A nanobody against a dinitrogenase iron-molybdenum cofactor biosynthesis protein

The starting design is a 123-residue nanobody that sits against a helix and neighbouring loops of this Bacillota protein. Every structure and binding effect described here is a computational prediction, not a measurement.

Target: MKIAIPVNENKPGTDICASFGRAPYYMLHDTESKQTEYLANAAAQSQGGAGLRAAQFIIDSGAEAVLTVRCGQNAANVLNAAGVKIYQTTFDKADENLAAFQEGKLNLLTDIHPGFHKHS

Starting binder: QVQLQESGGGLVQPGGSLRLSCAASGDISNLKAVGWYRQAPGHQRELVAVKYRDKDPFYTESVKGRFTISRDNARKMVYLQMNSLKPEDTAVYYCNARLRIRGAPLYSSYDYWGQGTQVTVSS

Folding the sequences together gives this model.
């Protein structure tokens, strides 16, 4: 399975980036091959729609899960519609969050899902 | 500036125990997290244990129940107690400390590493 993480640097030991859509890089890790690559985020400097563009970028990379601090509702809707699960990070380092995810220790991102409807 | 120095590595038989120590010097007033990583020949450095100030310790599955991270704040020491050692635990072990950067984004930190101590588990 491929896992995407917004990160500050394109190297091992990098901190995660709190900005989903404007992260300079995404770390893409394949749990089957054990390969890790760092993809530059072309949308990081865009004037608008960075979250939606980042969501599409992650989908196109083949990621099946994303580990992030936060994610906007529009980006989350696009990711969920594509079957990409969104997990909340609990550690500063991408490597730490990846290890926690593979052990089933990360939860789905709650800031996206609390009370899908406020009216009924 | 922070400096870290590991000690306590060595040769031990399977099933044995070692206690790694990490001495910190310098200003650690903004300490956010301490951790232990290891690197075997031909492999990337991997997480062993991490302790964030306000969280329970986290251990990788391969060491959970066998290893314990702890610290002595008064002595500026971080420890890794390693019990029931296995040949696959053979690696260079590195101490890591992370300090908050005042006024910076939450996920920014000063990252400090020791030079490593060798642990060898073999018959």
């Amino acid at each position: 399975m491929k896992i995407a993480i917004p990160v500050n640097e394109n190297k091992p030991g990098t901190d995660i980036c709190a900005s989903f859509g404007r992260a300079p890089y995404y770390m893409l890790h394949d749990t089957e091959s054990k390969q890790t690559e760092y993809l530059a985020n072309a949308a990081a400097q865009s004037q608008g729609g960075a979250g939606l563009r980042a969501a599409q970028f992650i989908i196109d990379s083949g990621a099946e899960a994303v580990l992030t601090v936060r994610c906007g509702q529009n980006a989350a809707n696009v990711l969920n519609a594509a079957g990409v699960k969104i997990y909340q990070t609990t550690f500063d380092k991408a490597d730490e969050n990846l290890a926690a995810f593979q052990e089933g220790k990360l939860n789905l991102l709650t800031d996206i899902h609390p009370g899908f409807h406020k009216h009924s | 500036q922070v400096q870290l120095q590991e000690s306590g590595g060595g040769l031990v038989q399977p099933g044995g125990s070692l206690r790694l120590s990490c001495a910190a010097s310098g200003d650690i007033s903004n300490l956010k997290a301490v951790g232990w990583y290891r690197q075997a020949p031909g492999h990337q450095r991997e997480l062993v244990a991490v302790k964030y100030r306000d969280k329970d310790p986290f251990y990788t599955e391969s060491v959970k129940g066998r290893f314990t991270i702890s610290r002595d704040n008064a002595r500026k020491m971080v420890y890794l107690q390693m019990n029931s050692l296995k040949p696959e635990d053979t690696a260079v072990y590195y101490c890591n400390a992370r300090l908050r950067i005042r006024g910076a984004p939450l996920y920014s930190s000063y990252d400090y590493w020791g030079q490593g101590t060798q642990v060898t588990v073999s018959s």

Numbering is sequential along each chain, not by an antibody scheme. The binder's CDR2 lies over target Phe91, Asp92 and the helix bearing Glu96, Ala99 and Ala100. Framework residues also meet Glu96 and Glu103, while CDR1 and CDR3 form salt bridges to Asp92, Lys93 and Glu96. All mutations are in the binder, and each step builds on the running best.

1. D56E/S109N changes CDR2 Asp56, which has no lasting target contact, and CDR3 Ser109, which grazes target Asp15. The predicted complex is about as tight as before, so the starting design stays. Asn109 hydrogen-bonds to target Asp92, to no evident advantage, and Glu56 finds no partner.

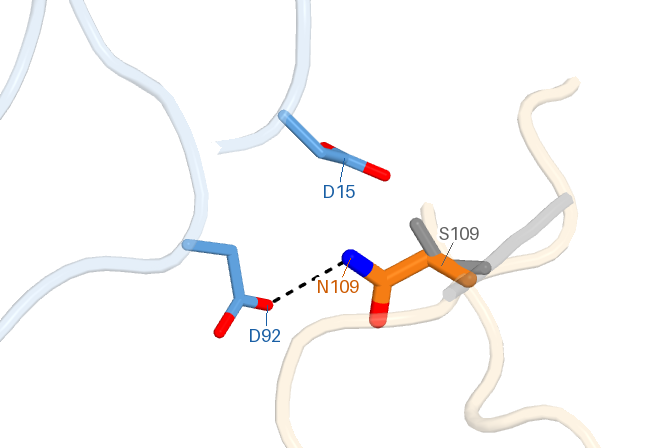
S109N near target Asp15 and Asp92, with the old side chain gray, the new one orange and target residues blue. These views use one predicted model apiece and draw its polar contacts as dashes; the text counts only contacts that most of the models share.

2. Y52L/F58Y replaces two CDR2 aromatics. Tyr52 packs against target Phe91, Asp92 and Glu96, hydrogen-bonding to Glu96 and the Asp92 backbone; Phe58 contacts target Phe91, Ala99, Ala100 and Lys105. The pair is predicted to leave a far poorer binder and is dropped. No reliable pose emerges. Leucine cannot make tyrosine's side-chain hydrogen bonds, but either mutation could be responsible.

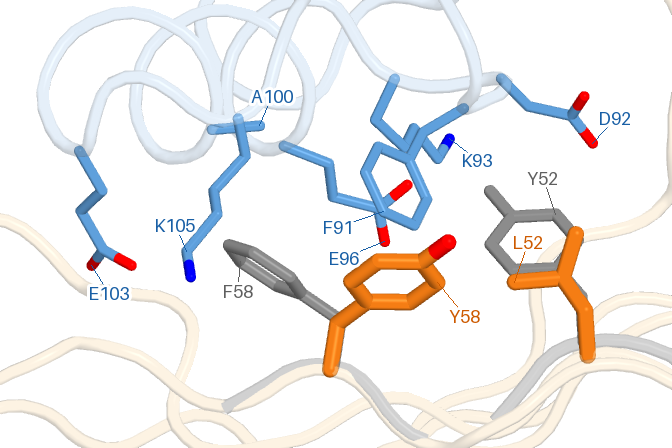
Y52L/F58Y overlaid on the earlier pose, near target Phe91, Asp92, Glu96 and Ala100.

3. K55F/F58I changes CDR2 Lys55, which brushes target Thr90, and Phe58, over the helix alanines. The substitutions enhance predicted affinity and become the running best. Phe55 packs against target Thr90 and Phe91, while Ile58 keeps Phe91, Ala99 and Ala100. Binder Tyr59 and Lys64 now engage target Glu103, and binder Glu61 no longer crowds that like charge. Better nonpolar cover and reduced repulsion may both help, though neither mutation is tested alone.

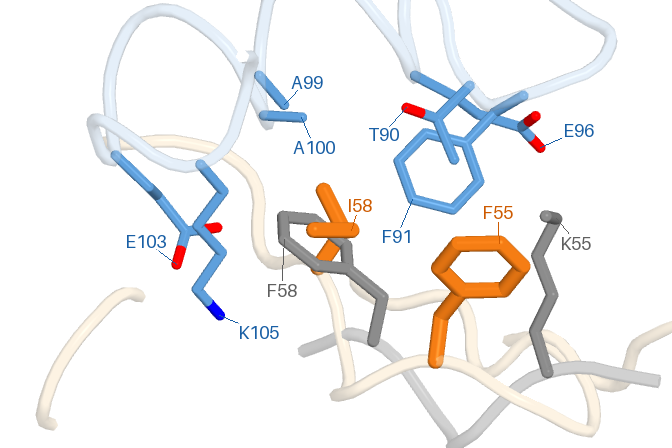
K55F/F58I with target Thr90, Phe91, Ala99 and Ala100.

4. Y52W/Y107L alters Tyr52, bonded to target Asp92 and Glu96, and CDR3 Tyr107, resting on target Ala18. The variant is expected to bind far worse and is discarded. Its placement is uncertain. Tryptophan is bulkier and lacks the hydroxyl, but Leu107 may also contribute.

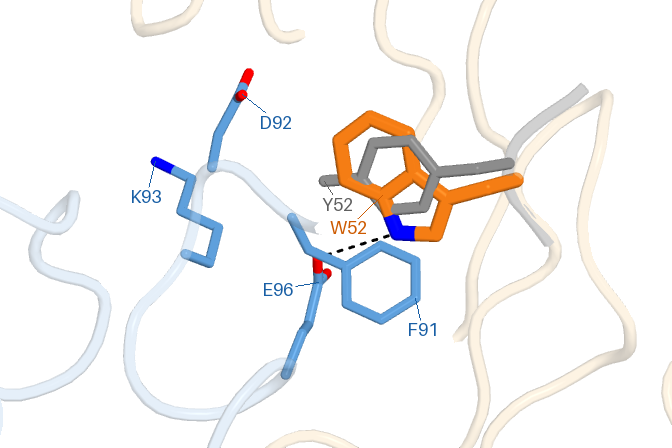
Y52W beside target Phe91, Asp92 and Glu96.

5. Y52L alone replaces the tyrosine lying against target Phe91, Asp92 and Glu96. The model suggests much lower affinity, and Tyr52 stays. No dependable pose is found. This mutation could by itself explain step 2, and nonpolar bulk appears insufficient here.

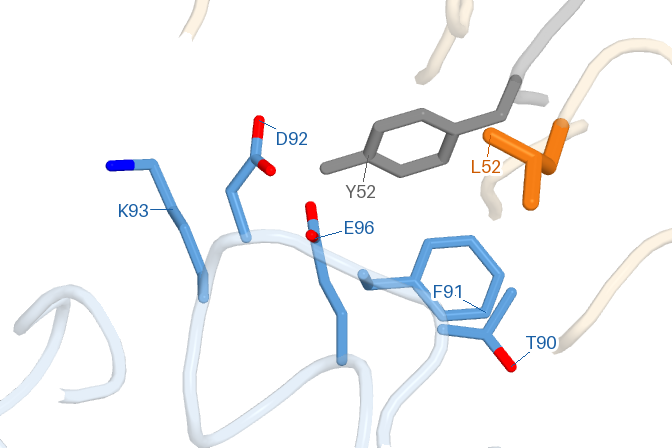
Y52L beside target Phe91, Asp92 and Glu96.

6. D56L/D111T removes acids that now only skim target lysines: Asp56 near Lys105 and CDR3 Asp111 near Lys93. The prediction is a worse binder, which is set aside. Leu56 remains marginal and Thr111 has no stable contact. The aspartates may have offered longer-range attraction to the lysines.

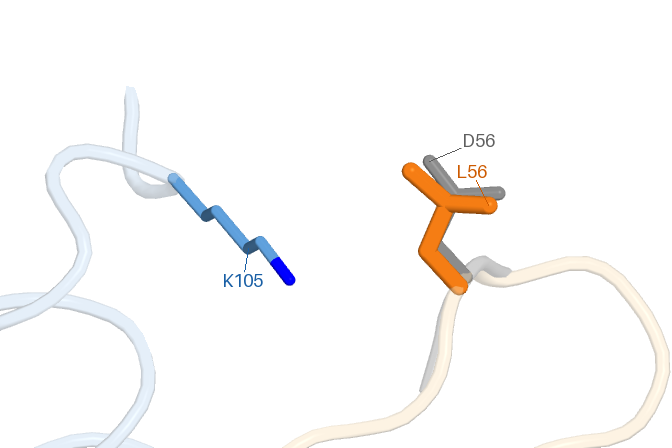
D56L near target Lys105.

7. Y52F removes just the hydroxyl from the residue that hydrogen-bonds to target Asp92 and Glu96. The complex is likely far looser in the model, so the running best stands. The binder has no trustworthy pose despite keeping the ring, which points to the hydroxyl's hydrogen bonds as essential.

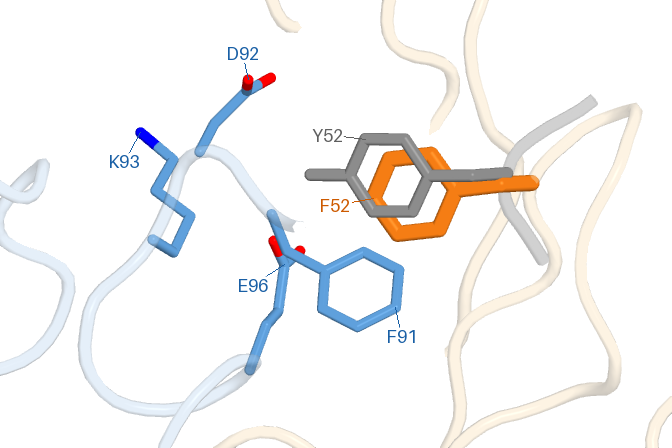
Y52F beside target Phe91, Asp92 and Glu96.

8. Y52G/I58Q removes the Tyr52 side chain from target Asp92 and Glu96 and changes Ile58, which covers target Phe91, Ala99 and Ala100. Against the running best, it is predicted to bind far more poorly and is dropped. No pose is convincing. Losing Tyr52 probably suffices, masking any effect of glutamine.

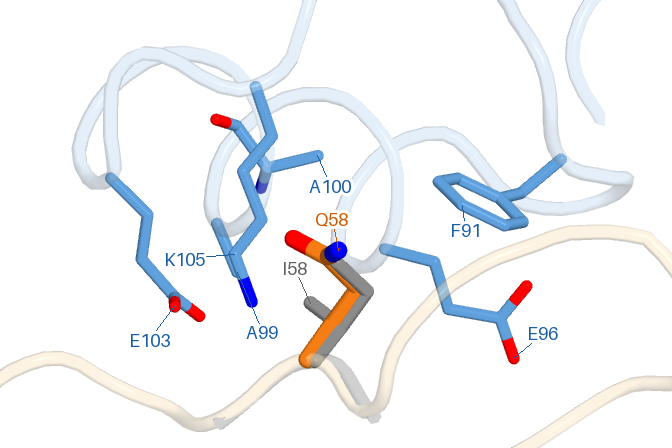
I58Q overlaid on the earlier pose, near target Phe91, Ala99 and Ala100.

9. V50I/R98K changes CDR2 Val50, which touches target Glu96, and CDR3 Arg98, which salt-bridges to Glu96 and lies against target Lys93. The pair reduces predicted affinity and is not kept. Both Glu96 contacts survive and binder Ser109 gains a hydrogen bond to target Asp92, but Lys98 stays near the like-charged Lys93 without packing against it. Arginine's broad guanidinium may fit better, or isoleucine may crowd the site.

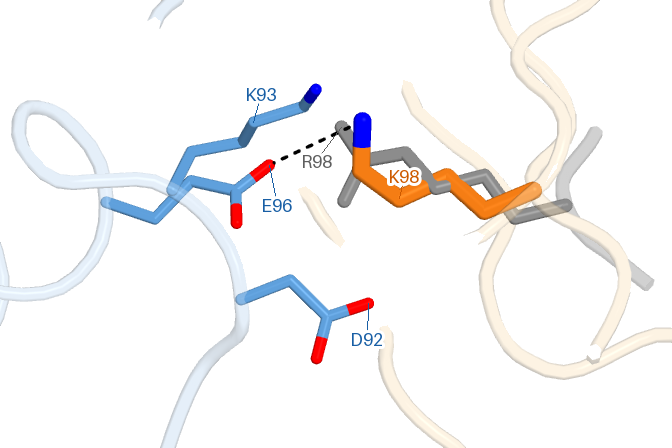
R98K with target Asp92, Lys93 and Glu96.

10. Y52K/D111Q replaces Tyr52, at target Asp92 and Glu96, and Asp111, at the edge of target Lys93. Computed binding is far worse, and the variant is discarded. It has no reliable pose. A positive charge might seem suited to these acids, but flexible lysine probably cannot reproduce tyrosine's geometry; Gln111's share is unknown.

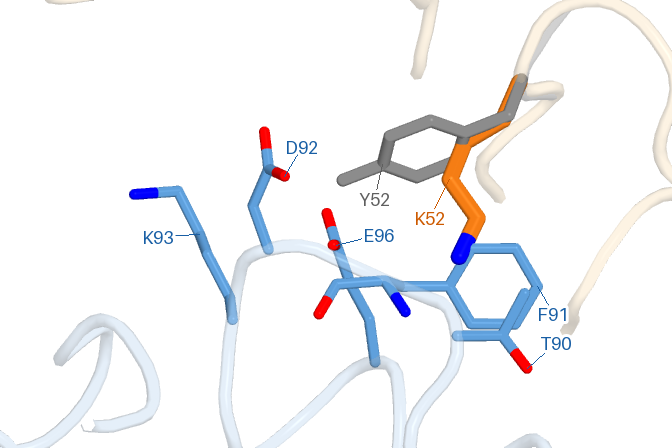
Y52K overlaid on the earlier pose, near target Asp92, Lys93 and Glu96.

11. Y59H changes a CDR2 residue whose backbone hydrogen-bonds to target Glu103. The model suggests higher affinity, and His59 joins the running best. The same backbone bond persists, so the contacts do not explain the gain.

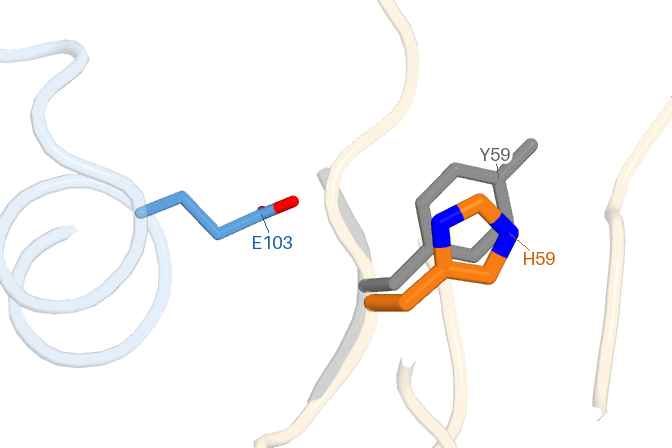
Y59H beside target Glu103.

12. S109N alone changes a serine that now grazes target Asp92. The prediction is essentially no change in binding, and Ser109 stays. Asn109 holds no lasting contact; together with step 1, this suggests a peripheral position.

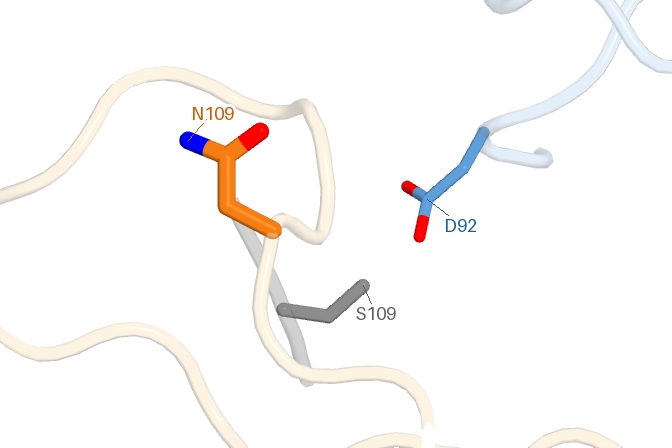
S109N near target Asp92.

13. K32Q/F55V replaces CDR1 Lys32, salt-bridged to target Asp92, and Phe55, packed against target Thr90 and Phe91. The modelled complex is much looser, so neither mutation is kept. Gln32 offers Asp92 only a neutral hydrogen bond, and Val55 loses Thr90. Both losses plausibly count, and a new contact between binder Tyr107 and Asp92 does not compensate.

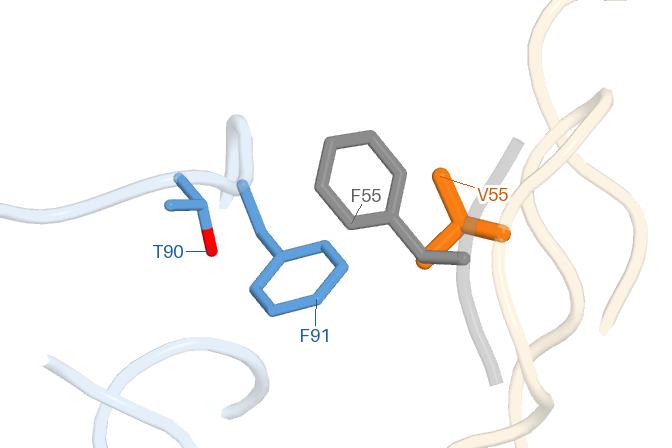
F55V with target Thr90 and Phe91.

14. F55I/D56W changes Phe55, on target Thr90 and Phe91, and Asp56, just reaching target Lys105. The pair is predicted to leave a poorer binder and is dropped. Trp56 packs against Lys105, but Ile55 misses Thr90, and binder Tyr37 loses its hydrogen bond to target Glu96. As in step 13, a branched aliphatic residue seems to cover less than the ring, though losing the aspartate may also matter.

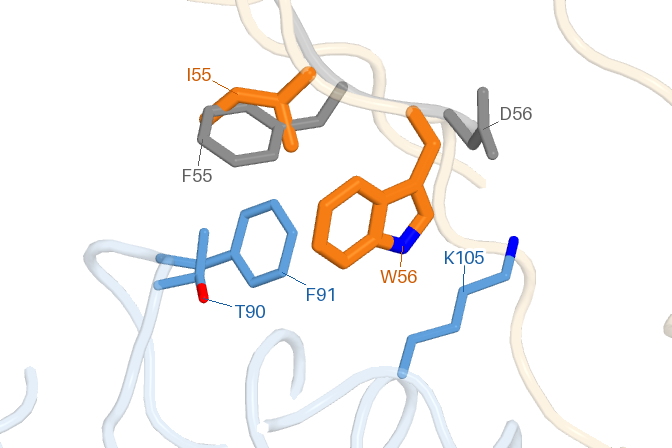
F55I/D56W with target Thr90, Phe91 and Lys105.

15. Y107K/Y110Q replaces two CDR3 tyrosines: Tyr107 rests on target Ala18, and Tyr110 has no persistent contact. The substitutions enhance predicted affinity and enter the running best. Lys107 only brushes target Ile16, and Gln110 stays unengaged. Binder Tyr37 loses its bond to target Glu96, and binder Asp111 a salt bridge to target Lys93. These contacts leave the improvement unexplained.

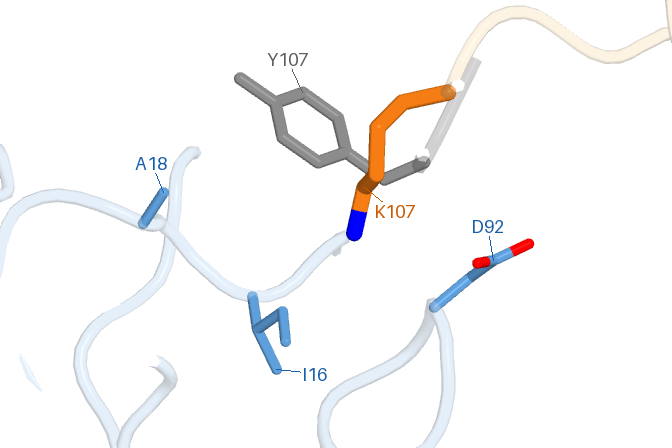
Y107K near target Ile16, Ala18 and Asp92.

16. Y52H/I58F changes Tyr52, bonded to target Asp92 and Glu96, and Ile58, on target Phe91, Ala99 and Ala100. The variant is expected to bind far worse and is set aside. No credible pose forms. Phe58 was accommodated in the starting design, so suspicion falls on histidine, probably too short to stand in for tyrosine.

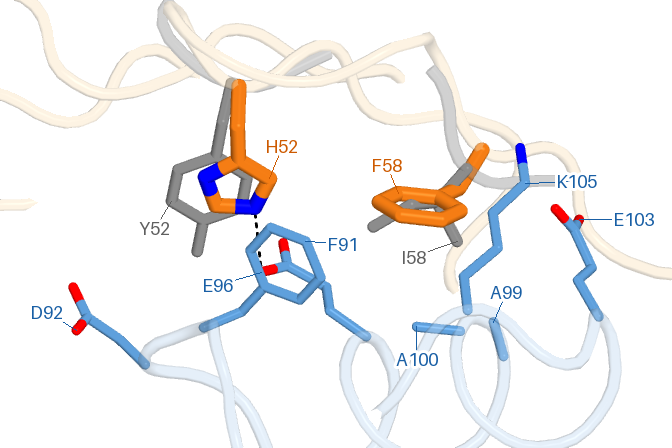
Y52H/I58F with target Phe91, Asp92, Glu96, Ala99 and Ala100.

17. Y52F/R98H alters Tyr52 and Arg98, which both now bond to target Asp92 and Glu96. The model suggests far lower affinity, and the running best stands. The pose is again unresolved. Y52F was enough for this in step 7, so histidine's effect cannot be separated.

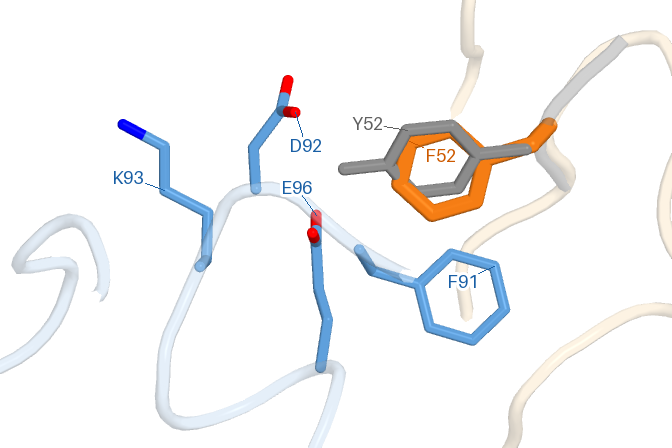
Y52F overlaid on the earlier pose, near target Phe91, Asp92 and Glu96.

The best design overall comes from step 15 and carries K55F/F58I/Y59H/Y107K/Y110Q. It has a confidently modelled interface and is predicted to bind far better than the start.

Final binder: QVQLQESGGGLVQPGGSLRLSCAASGDISNLKAVGWYRQAPGHQRELVAVKYRDFDPIHTESVKGRFTISRDNARKMVYLQMNSLKPEDTAVYYCNARLRIRGAPLKSSQDYWGQGTQVTVSS

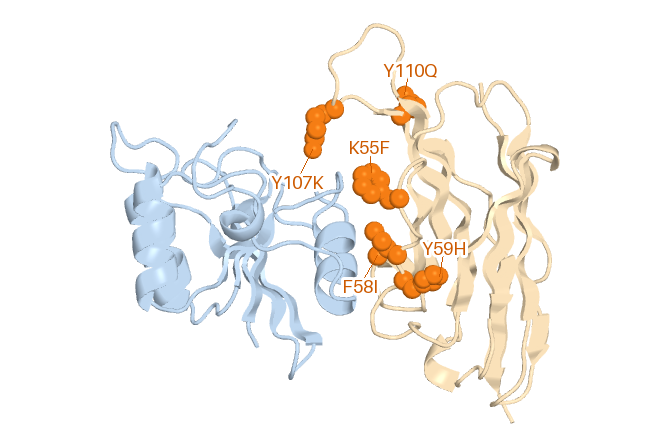
The whole final complex, with the target pale blue, the binder pale orange and side chains that differ from the start as orange spheres.

The predictions favor a binder centred on target Asp92 and Glu96. Tyrosine at binder position 52 supplies both packing and hydrogen bonds there, and every variant lacking it fares far worse. Lys32 and Arg98 add salt bridges, while Leu47 and Val50 rest against the helix. Alongside, Phe55 and Ile58 give nonpolar cover to target Thr90, Phe91, Ala99 and Ala100, and the backbone at positions 57 and 59 hydrogen-bonds to target Lys105 and Glu103. His59 and the Lys107/Gln110 pair are favored for unclear reasons, and position 109 accepts serine or asparagine. Above all, the predictions argue against replacing Tyr52. More tentatively, since these mutations come only in pairs, they argue against neutralizing Lys32, shrinking Phe55, swapping Arg98 for lysine, enlarging Val50 or removing the acids at 56 and 111.